# Shaping a nanobody against a DUF615 protein

Our target was a DUF615 domain-containing protein from unclassified Burkholderiales, possibly a single domain of it: MHFPDEKPSKTQRKREMHELQALGESLVALDDEELDRLPIDERLADAVREARGTRSHEGRRRQLQFIGRLMRAVDADALRAALAEIRR

Our starting binder was this nanobody: QVQLVESGGGSVQAGGSLRLSCAASGVTLSGYWLGWFRQAPGKQREFVAAINWKGDFAYYADSVKGRFTITRDNAKNTMYLQMDSLKPEDTAVYYCNAFPVRTSVGSQNYWGQGTQVTVSS

In silico complex, binder last:
Amino acid sequence: MHFPDEKPSKTQRKREMHELQALGESLVALDDEELDRLPIDERLADAVREARGTRSHEGRRRQLQFIGRLMRAVDADALRAALAEIRR
Amino acid sequence: QVQLVESGGGSVQAGGSLRLSCAASGVTLSGYWLGWFRQAPGKQREFVAAINWKGDFAYYADSVKGRFTITRDNAKNTMYLQMDSLKPEDTAVYYCNAFPVRTSVGSQNYWGQGTQVTVSS
């Protein structure tokens, strides 16, 4: 059951940013052919590929945070739609 | 100078069909992601449909899935949106959009001027 929106816009913004972060992190599991199907710019695609190759725990965490920032420029609805089609 | 021009909008009764076209000049669309967005009065612009630069993968907002079909014809430098089983909720200005594959020349998308679609019950 979806409850009514919470009053503070700060709380709503935090939830939305967490969802964008999680969405961006989910891209790291995709291969290059799958990434080529997404409505994302080259900078975000490169960041995802970099994160796939990052071995250290700290380096990967920084790269995932960077991906999350780049996700702010993404149309999340378009991206979710594309991901749903790829997973089908 | 790049120009995207939508056509095919108009008024139709619920259950009817319309076909939108987006023709480009000043740019060759074959290297671009192409999309349709719409905006109803008092609402935010929302995603409708997109097709990748190769033309082999298309995807849709849930609200239009099964009713709308996006296609591209790179030889005609044109994208289309076939809209079937139209509902009053589909009433909006529809915009075509082209995303560059590379963002090195800036991150600017190209947008058309919009075409009005009105669906009456």
């Amino acid at each position: 059951m979806h409850f009514p929106d919470e009053k503070p816009s700060k709380t709503q913004r935090k939830r939305e940013m967490h969802e964008l972060q999680a969405l961006g992190e989910s891209l790291v599991a995709l291969d290059d052919e799958e990434l080529d199907r997404l409505p994302i710019d080259e900078r975000l695609a490169d960041a995802v590929r970099e994160a796939r190759g990052t071995r250290s725990h700290e380096g990967r965490r920084r790269q995932l945070q960077f991906i999350g920032r780049l996700m702010r420029a993404v149309d999340a609805d378009a991206l979710r739609a594309a991901l749903a089609e790829i997973r089908r | 100078q790049v120009q995207l021009v939508e056509s095919g909008g108009g008024s139709v009764q619920a259950g009817g069909s319309l076909r939108l076209s987006c023709a480009a000049s000043g740019v060759t669309l074959s290297g671009y992601w192409l999309g349709w967005f719409r905006q109803a009065p008092g609402k935010q612009r929302e995603f409708v449909a997109a097709i990748n630069w190769k033309g082999d993968f298309a995807y849709y907002a849930d609200s239009v899935k099964g009713r709308f079909t996006i296609t591209r014809d790179n030889a005609k430098n044109t994208m289309y949106l076939q809209m079937d089983s139209l509902k009053p909720e589909d009433t909006a200005v529809y915009y075509c959009n082209a995303f560059p594959v590379r963002t090195s020349v800036g991150s600017q998308n190209y947008w058309g001027q919009g075409t009005q679609v009105t669906v009456s019950s």

The site spanned two stretches of target helix and loop, roughly D36 to E42 and A73 to I86. There, P39 and several alanines offered a nonpolar surface bordered by mostly acidic residues.

Nothing here was measured; every structure was predicted, and every binding outcome was inferred from those predictions. Residues are numbered sequentially along each chain, and all mutations were in the nanobody.

## Round 1

We began in CDR2 with Y59->F. The tyrosine rested on target P39, A78, A81 and A82. The variant ranked higher and became the best design so far. Phenylalanine kept those contacts and added target E85, while binder F99 reached target D41. Shedding the hydroxyl probably suited this largely nonpolar patch.

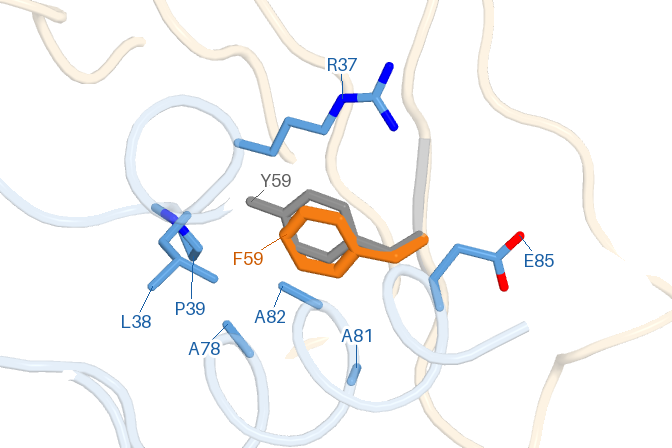
Y59->F near target P39, A78, A81 and A82, with the old side chain gray, the new one orange and target residues blue. In every panel, a dashed line is a polar contact in that particular model; the description keeps to bonds found in a majority of the models.

## Round 2

Next came F57->L, F59->R and T103->E. F57 had touched target R37 and E85, F59 the proline-alanine patch, and T103, in CDR3, target D41. Predicted affinity fell sharply, and no reliable pose emerged. Charge on a nonpolar patch, or an acid beside an acid, may have contributed.

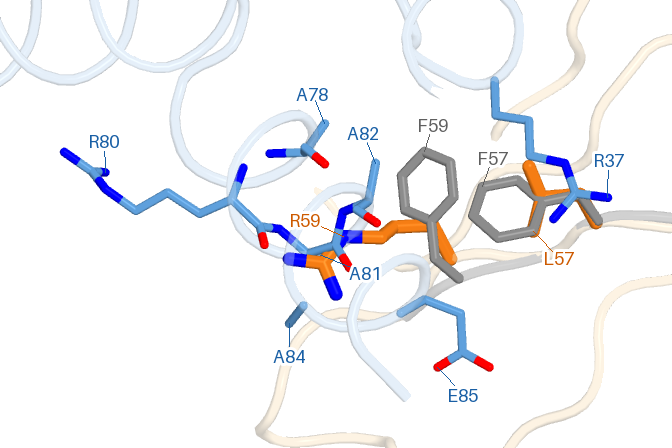
F59->R and F57->L, overlaid on the earlier pose, near target R37, A81 and E85.

## Round 3

F59->M alone replaced the ring covering target P39, the alanines and E85. It ranked far below the best design so far and could not be placed confidently. In this background, a flexible chain perhaps braced the interface less well than a ring.

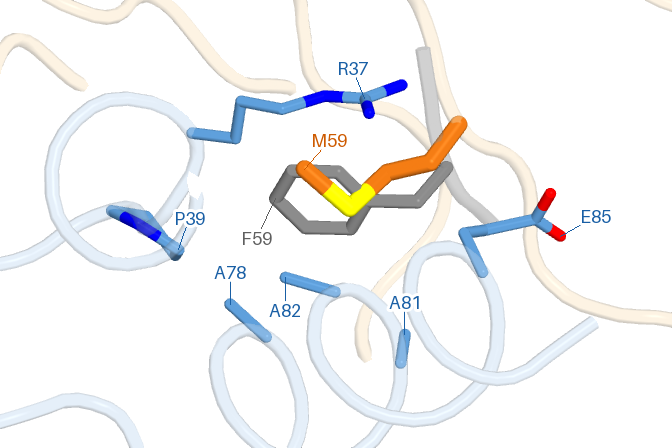
F59->M beside target P39, A78, A81 and A82.

## Round 4

W33->L, F57->Y and F99->I changed all three CDRs. W33 had lain against target R37 through P39, F57 against R37 and E85, and F99 against P39 through D41. The combination was predicted to be very harmful. Its pose was uncertain, and we could not single out a cause.

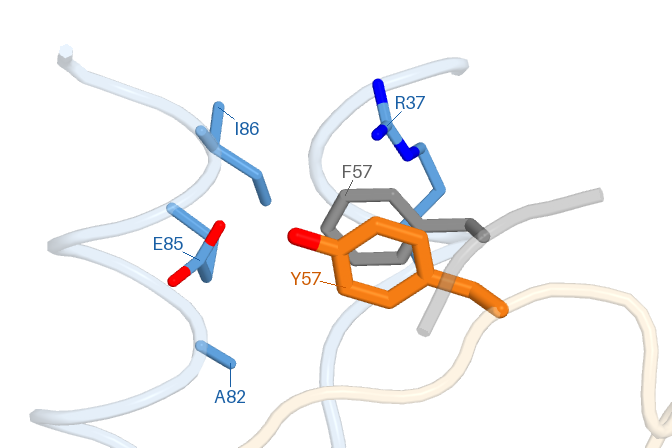
F57->Y near target R37, A82, E85 and I86.

## Round 5

F57->V, F99->Y and T103->H altered the contacts with target R37 and E85, P39 through D41, and D41, respectively. This was expected to be a much weaker binder, with no dependable pose. Valine may have been too short, though either accompanying mutation could also have mattered.

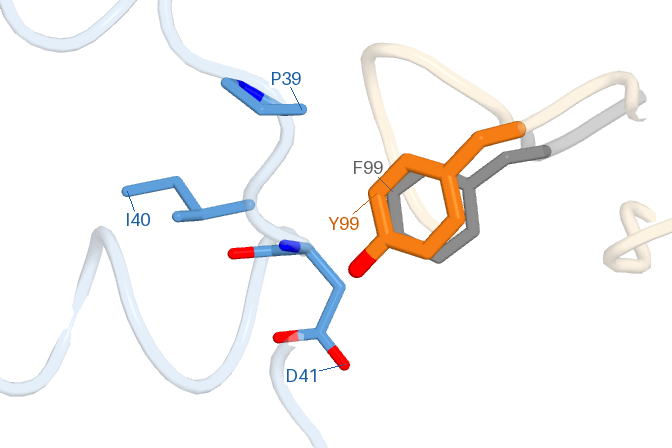
F99->Y beside target P39, I40 and D41.

## Round 6

Then came F59->L, R102->H and T103->N. F59 had covered the target's nonpolar patch, R102 had grazed target E42, and T103 had met target D41. The design ranked lower. Its placement was too uncertain for contacts to explain why.

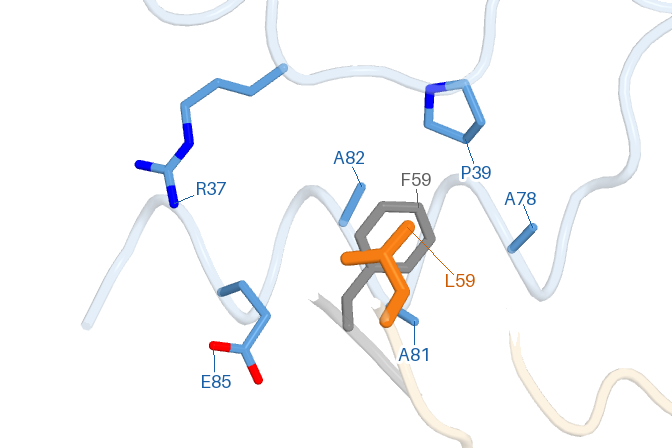
F59->L near target P39, A78, A81 and A82.

## Round 7

F57->N, by itself, exchanged the ring against target R37 and E85 for a small amide. Predicted affinity fell steeply, leaving no trustworthy pose. Arginine and glutamate have hydrocarbon stems beneath their charges, and asparagine probably covered those poorly.

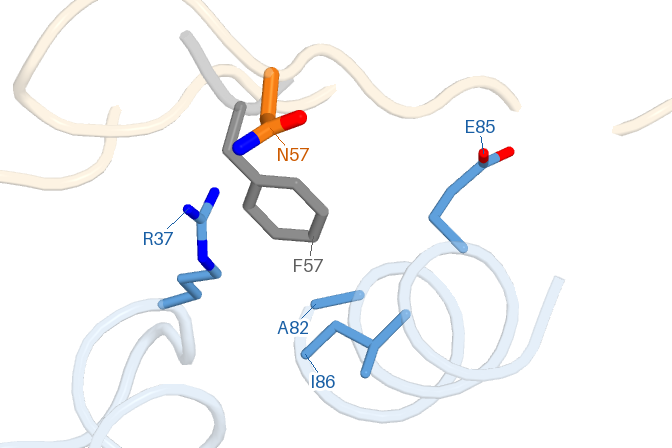
F57->N beside target R37, A82, E85 and I86.

## Round 8

What about F57->L alone, at that same contact with target R37 and E85? It ranked far lower, again without a convincing pose. Being hydrophobic was apparently insufficient here, suggesting that the ring's reach or flat shape mattered. The best design so far still carried only Y59->F.

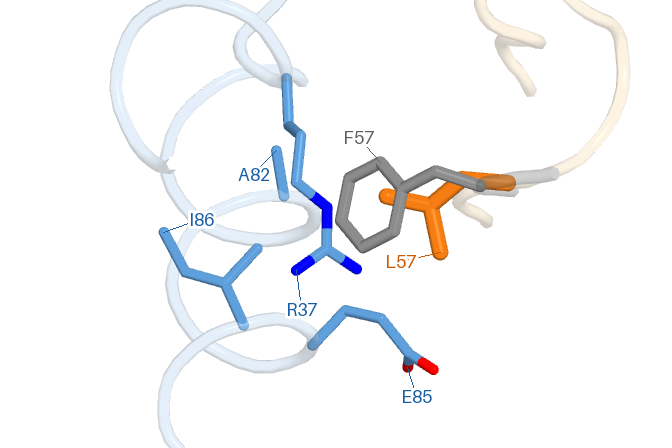
F57->L beside target R37, A82, E85 and I86.

## Round 9

W33->H came with S104->Y. The CDR1 tryptophan had leaned on target R37, L38 and P39, while the CDR3 serine had no consistent partner. Predicted affinity rose greatly, and both mutations were carried forward.

H33 sat against target P39 and I40 and hydrogen-bonded to the I40 backbone. Binder N52 gained a hydrogen bond to the target R37 backbone, F57 reached target A82, and R102 settled against target E42. The smaller, polar ring plausibly allowed a closer fit. Y104 made no lasting contact, but we could not separate the two mutations' contributions.

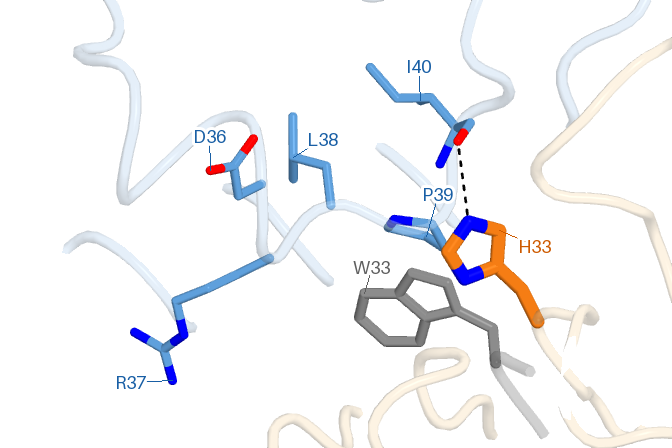
W33->H along target D36 through I40.

## Round 10

D56->N, F59->M and V105->E followed. D56 had brushed target R37, F59 had covered the nonpolar patch and target E85, and V105 had lacked a steady contact. Together they were predicted to be helpful, giving a new best design so far.

M59 touched target P39, A81 and A82, and binder F99 gained target A73. Neither N56 nor E105 held onto the target. Recall that F59->M alone had ranked far lower in round 3. The reshaped interface or the accompanying mutations may have accommodated it, but the contacts did not clearly explain the gain.

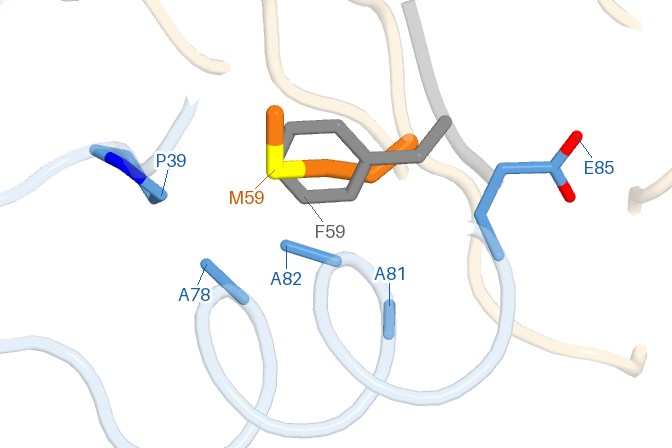
F59->M near target P39, A81 and A82.

## Round 11

In CDR3 came R102->Y, T103->S and Y104->F. R102 by now formed a salt bridge with target E42, T103 touched target D41, and Y104 had no regular partner. The variant ranked far lower, its pose unresolved. Losing the charge pair was one plausible reason.

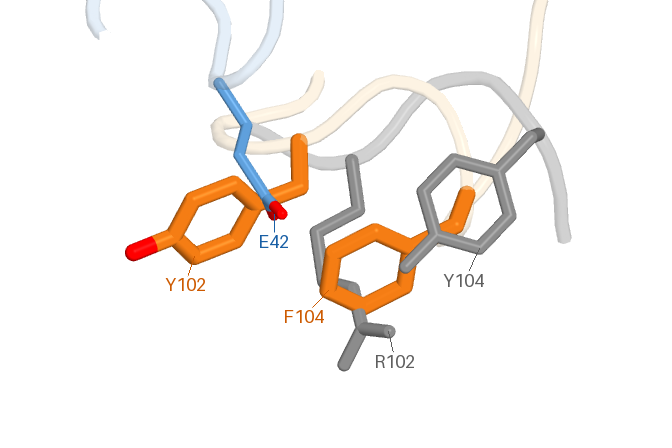
R102->Y and Y104->F, overlaid on the earlier pose, with target E42.

## Round 12

F57->Y, M59->W and F99->W enlarged three side chains. F57 had contacted target R37, A82, E85 and I86; M59, target P39, A81 and A82; and F99, target I40, D41 and A73. Predicted affinity fell markedly. With no reliable pose to inspect, crowding remained only a guess.

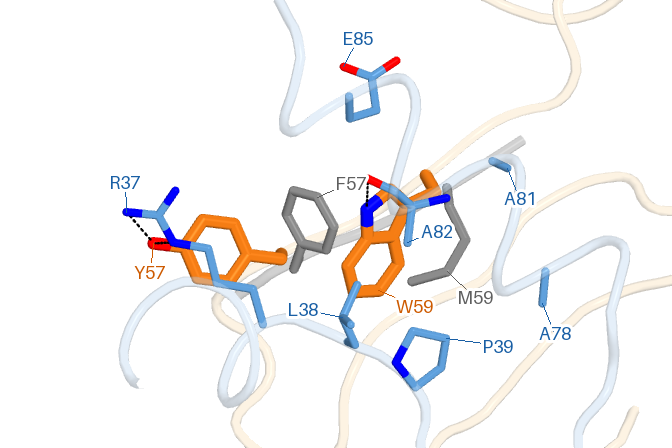
M59->W and F57->Y near target R37, P39, A82 and E85.

## Round 13

F57->P and A58->T changed neighbours in CDR2. F57 had spanned target R37, A82, E85 and I86, while A58 only skimmed E85. The pair was predicted to be strongly harmful, and the binder's placement became uncertain. Proline removed the aromatic surface and might also have distorted the backbone.

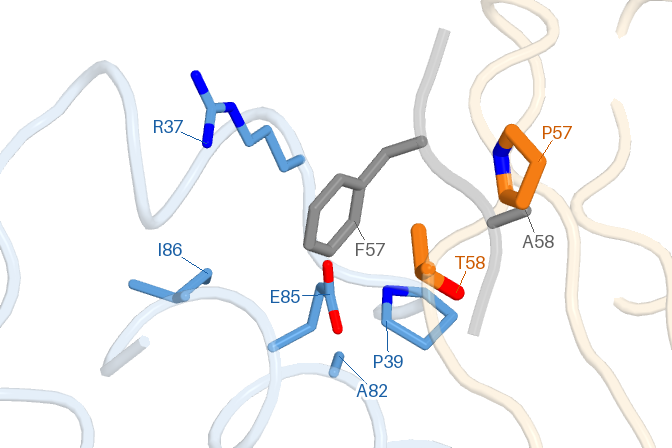
F57->P and A58->T, overlaid on the earlier pose, near target R37, A82 and E85.

## Round 14

Next were H33->V, F99->K and T103->W. H33 had bonded to the target I40 backbone, F99 had touched target I40, D41 and A73, and T103 had met D41. This was expected to be a far weaker binder, and no clear pose appeared. Valine's side chain cannot hydrogen-bond, which may have been one of several costs.

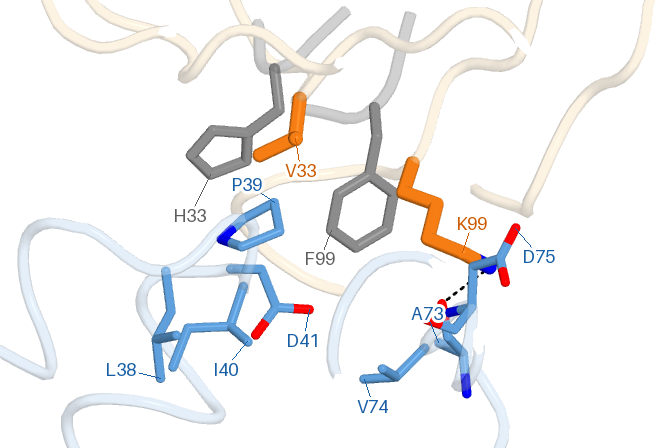
F99->K and H33->V near target P39, I40, D41 and A73.

## Round 15

M59->Q alone replaced the side chain resting on target P39, A81 and A82. It ranked much lower and yielded no confident arrangement. Glutamine is about as long as methionine, so the likely problem was a polar amide against a nonpolar surface.

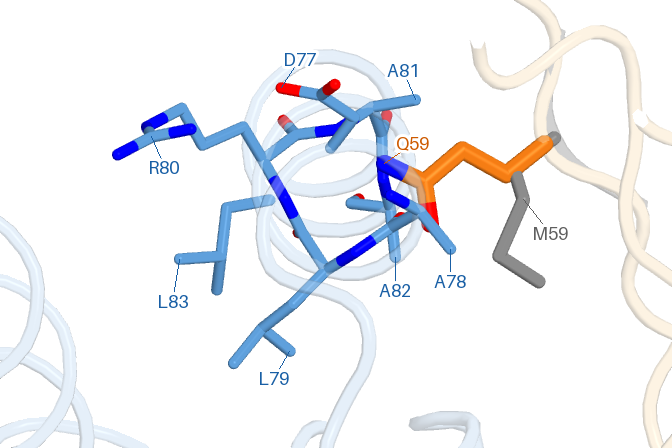
M59->Q, overlaid on the earlier pose, along target D77 through L83.

## Round 16

R102->W replaced the salt-bridge partner of target E42, while Y104->F changed a residue without stable contacts. Predicted affinity fell a long way, and the pose was doubtful. As in round 11, we could suspect the lost charge, but both rounds also included Y104->F.

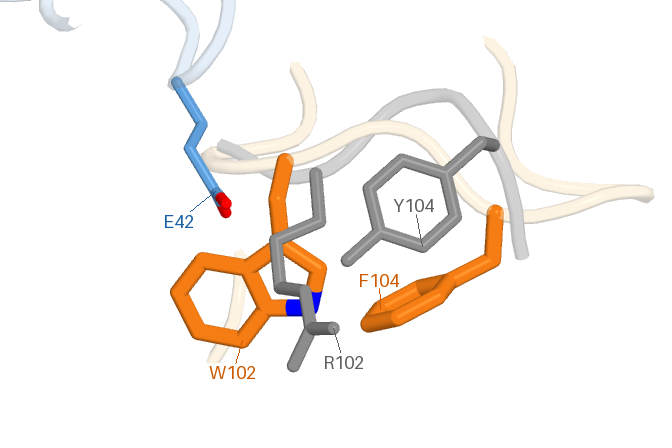
R102->W and Y104->F, overlaid on the earlier pose, with target E42.

## Round 17

V101->Y, T103->S and Y104->H all lay in CDR3. V101 had shared a backbone-to-backbone hydrogen bond with target E42, T103 had rested on target D41, and Y104 had no persistent contact. The variant ranked higher, and all three mutations were kept.

Y101 preserved the backbone bond and added packing against target D41 and E42, while S103 only brushed D41. Binder K54 gained a salt bridge with target D36, a pairing also seen at the start. H33 stopped packing against target I40 but retained its hydrogen bond. The tyrosine's broader surface may have outweighed the losses.

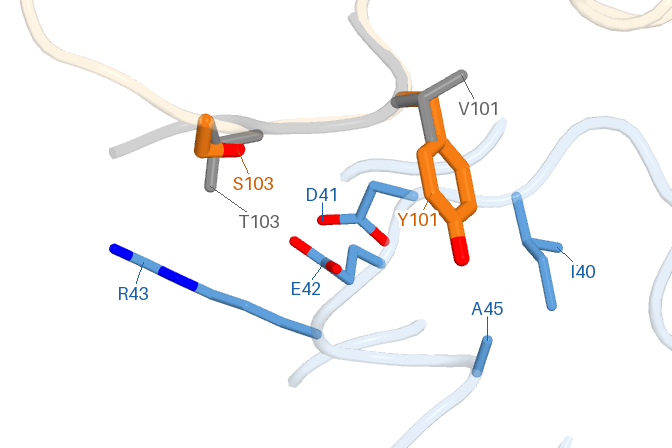
V101->Y and T103->S beside target D41 and E42.

## Round 18

H33->K came with K54->D. H33 had engaged target P39 and the I40 backbone, and K54 had paired with target D36. The variant ranked far below the best design so far, without a credible pose. Aspartate probably repelled D36, and lysine may have fitted the histidine's place poorly.

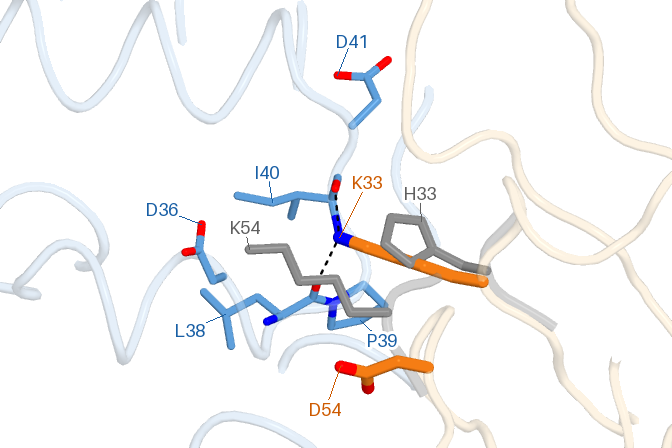
H33->K and K54->D near target D36, P39 and I40.

## What this target wanted

The overall best design came from round 17 and ranked far above the start: QVQLVESGGGSVQAGGSLRLSCAASGVTLSGYHLGWFRQAPGKQREFVAAINWKGNFAMYADSVKGRFTITRDNAKNTMYLQMDSLKPEDTAVYYCNAFPYRSHEGSQNYWGQGTQVTVSS

It carried W33->H, D56->N, Y59->M, V101->Y, T103->S, S104->H and V105->E, and its interface was predicted with confidence.

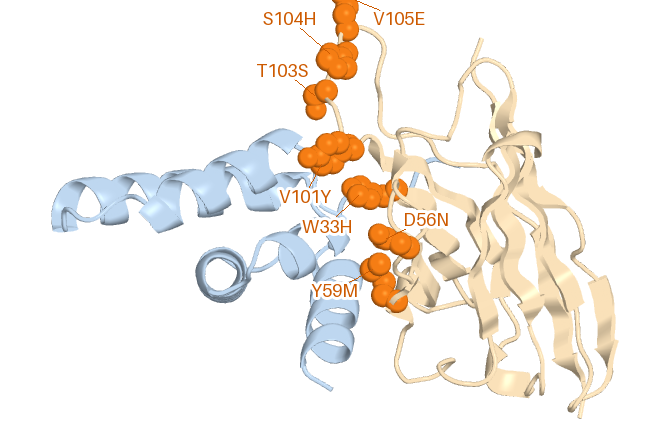
The final complex, with the target pale blue, the binder pale orange and the changed side chains as orange spheres.

The predictions favored a nonpolar centre: binder F57 across target R37, A82, E85 and I86, phenylalanine or, depending on background, methionine at 59, and F99 against target I40, D41 and A73. The unmutated framework extended this surface, with F37 on target D75, F47 on target D77, A78 and A81, and R45 and Y95 on target F3.

Around that centre, they favored matched polar partners. Binder H33 and N52 hydrogen-bonded to the target backbone, and Y101 combined a backbone bond with aromatic packing. The positive side chains K54, K65 and R102 paired with target D36, E85 and E42, respectively.

The clearest things to avoid, according to the predictions, were smaller, nonaromatic residues at binder position 57 and a polar amide at 59. Combined mutations also argued, less directly, against enlarging 57, 59 and 99 together, or removing the positive charges that faced the target's acidic rim.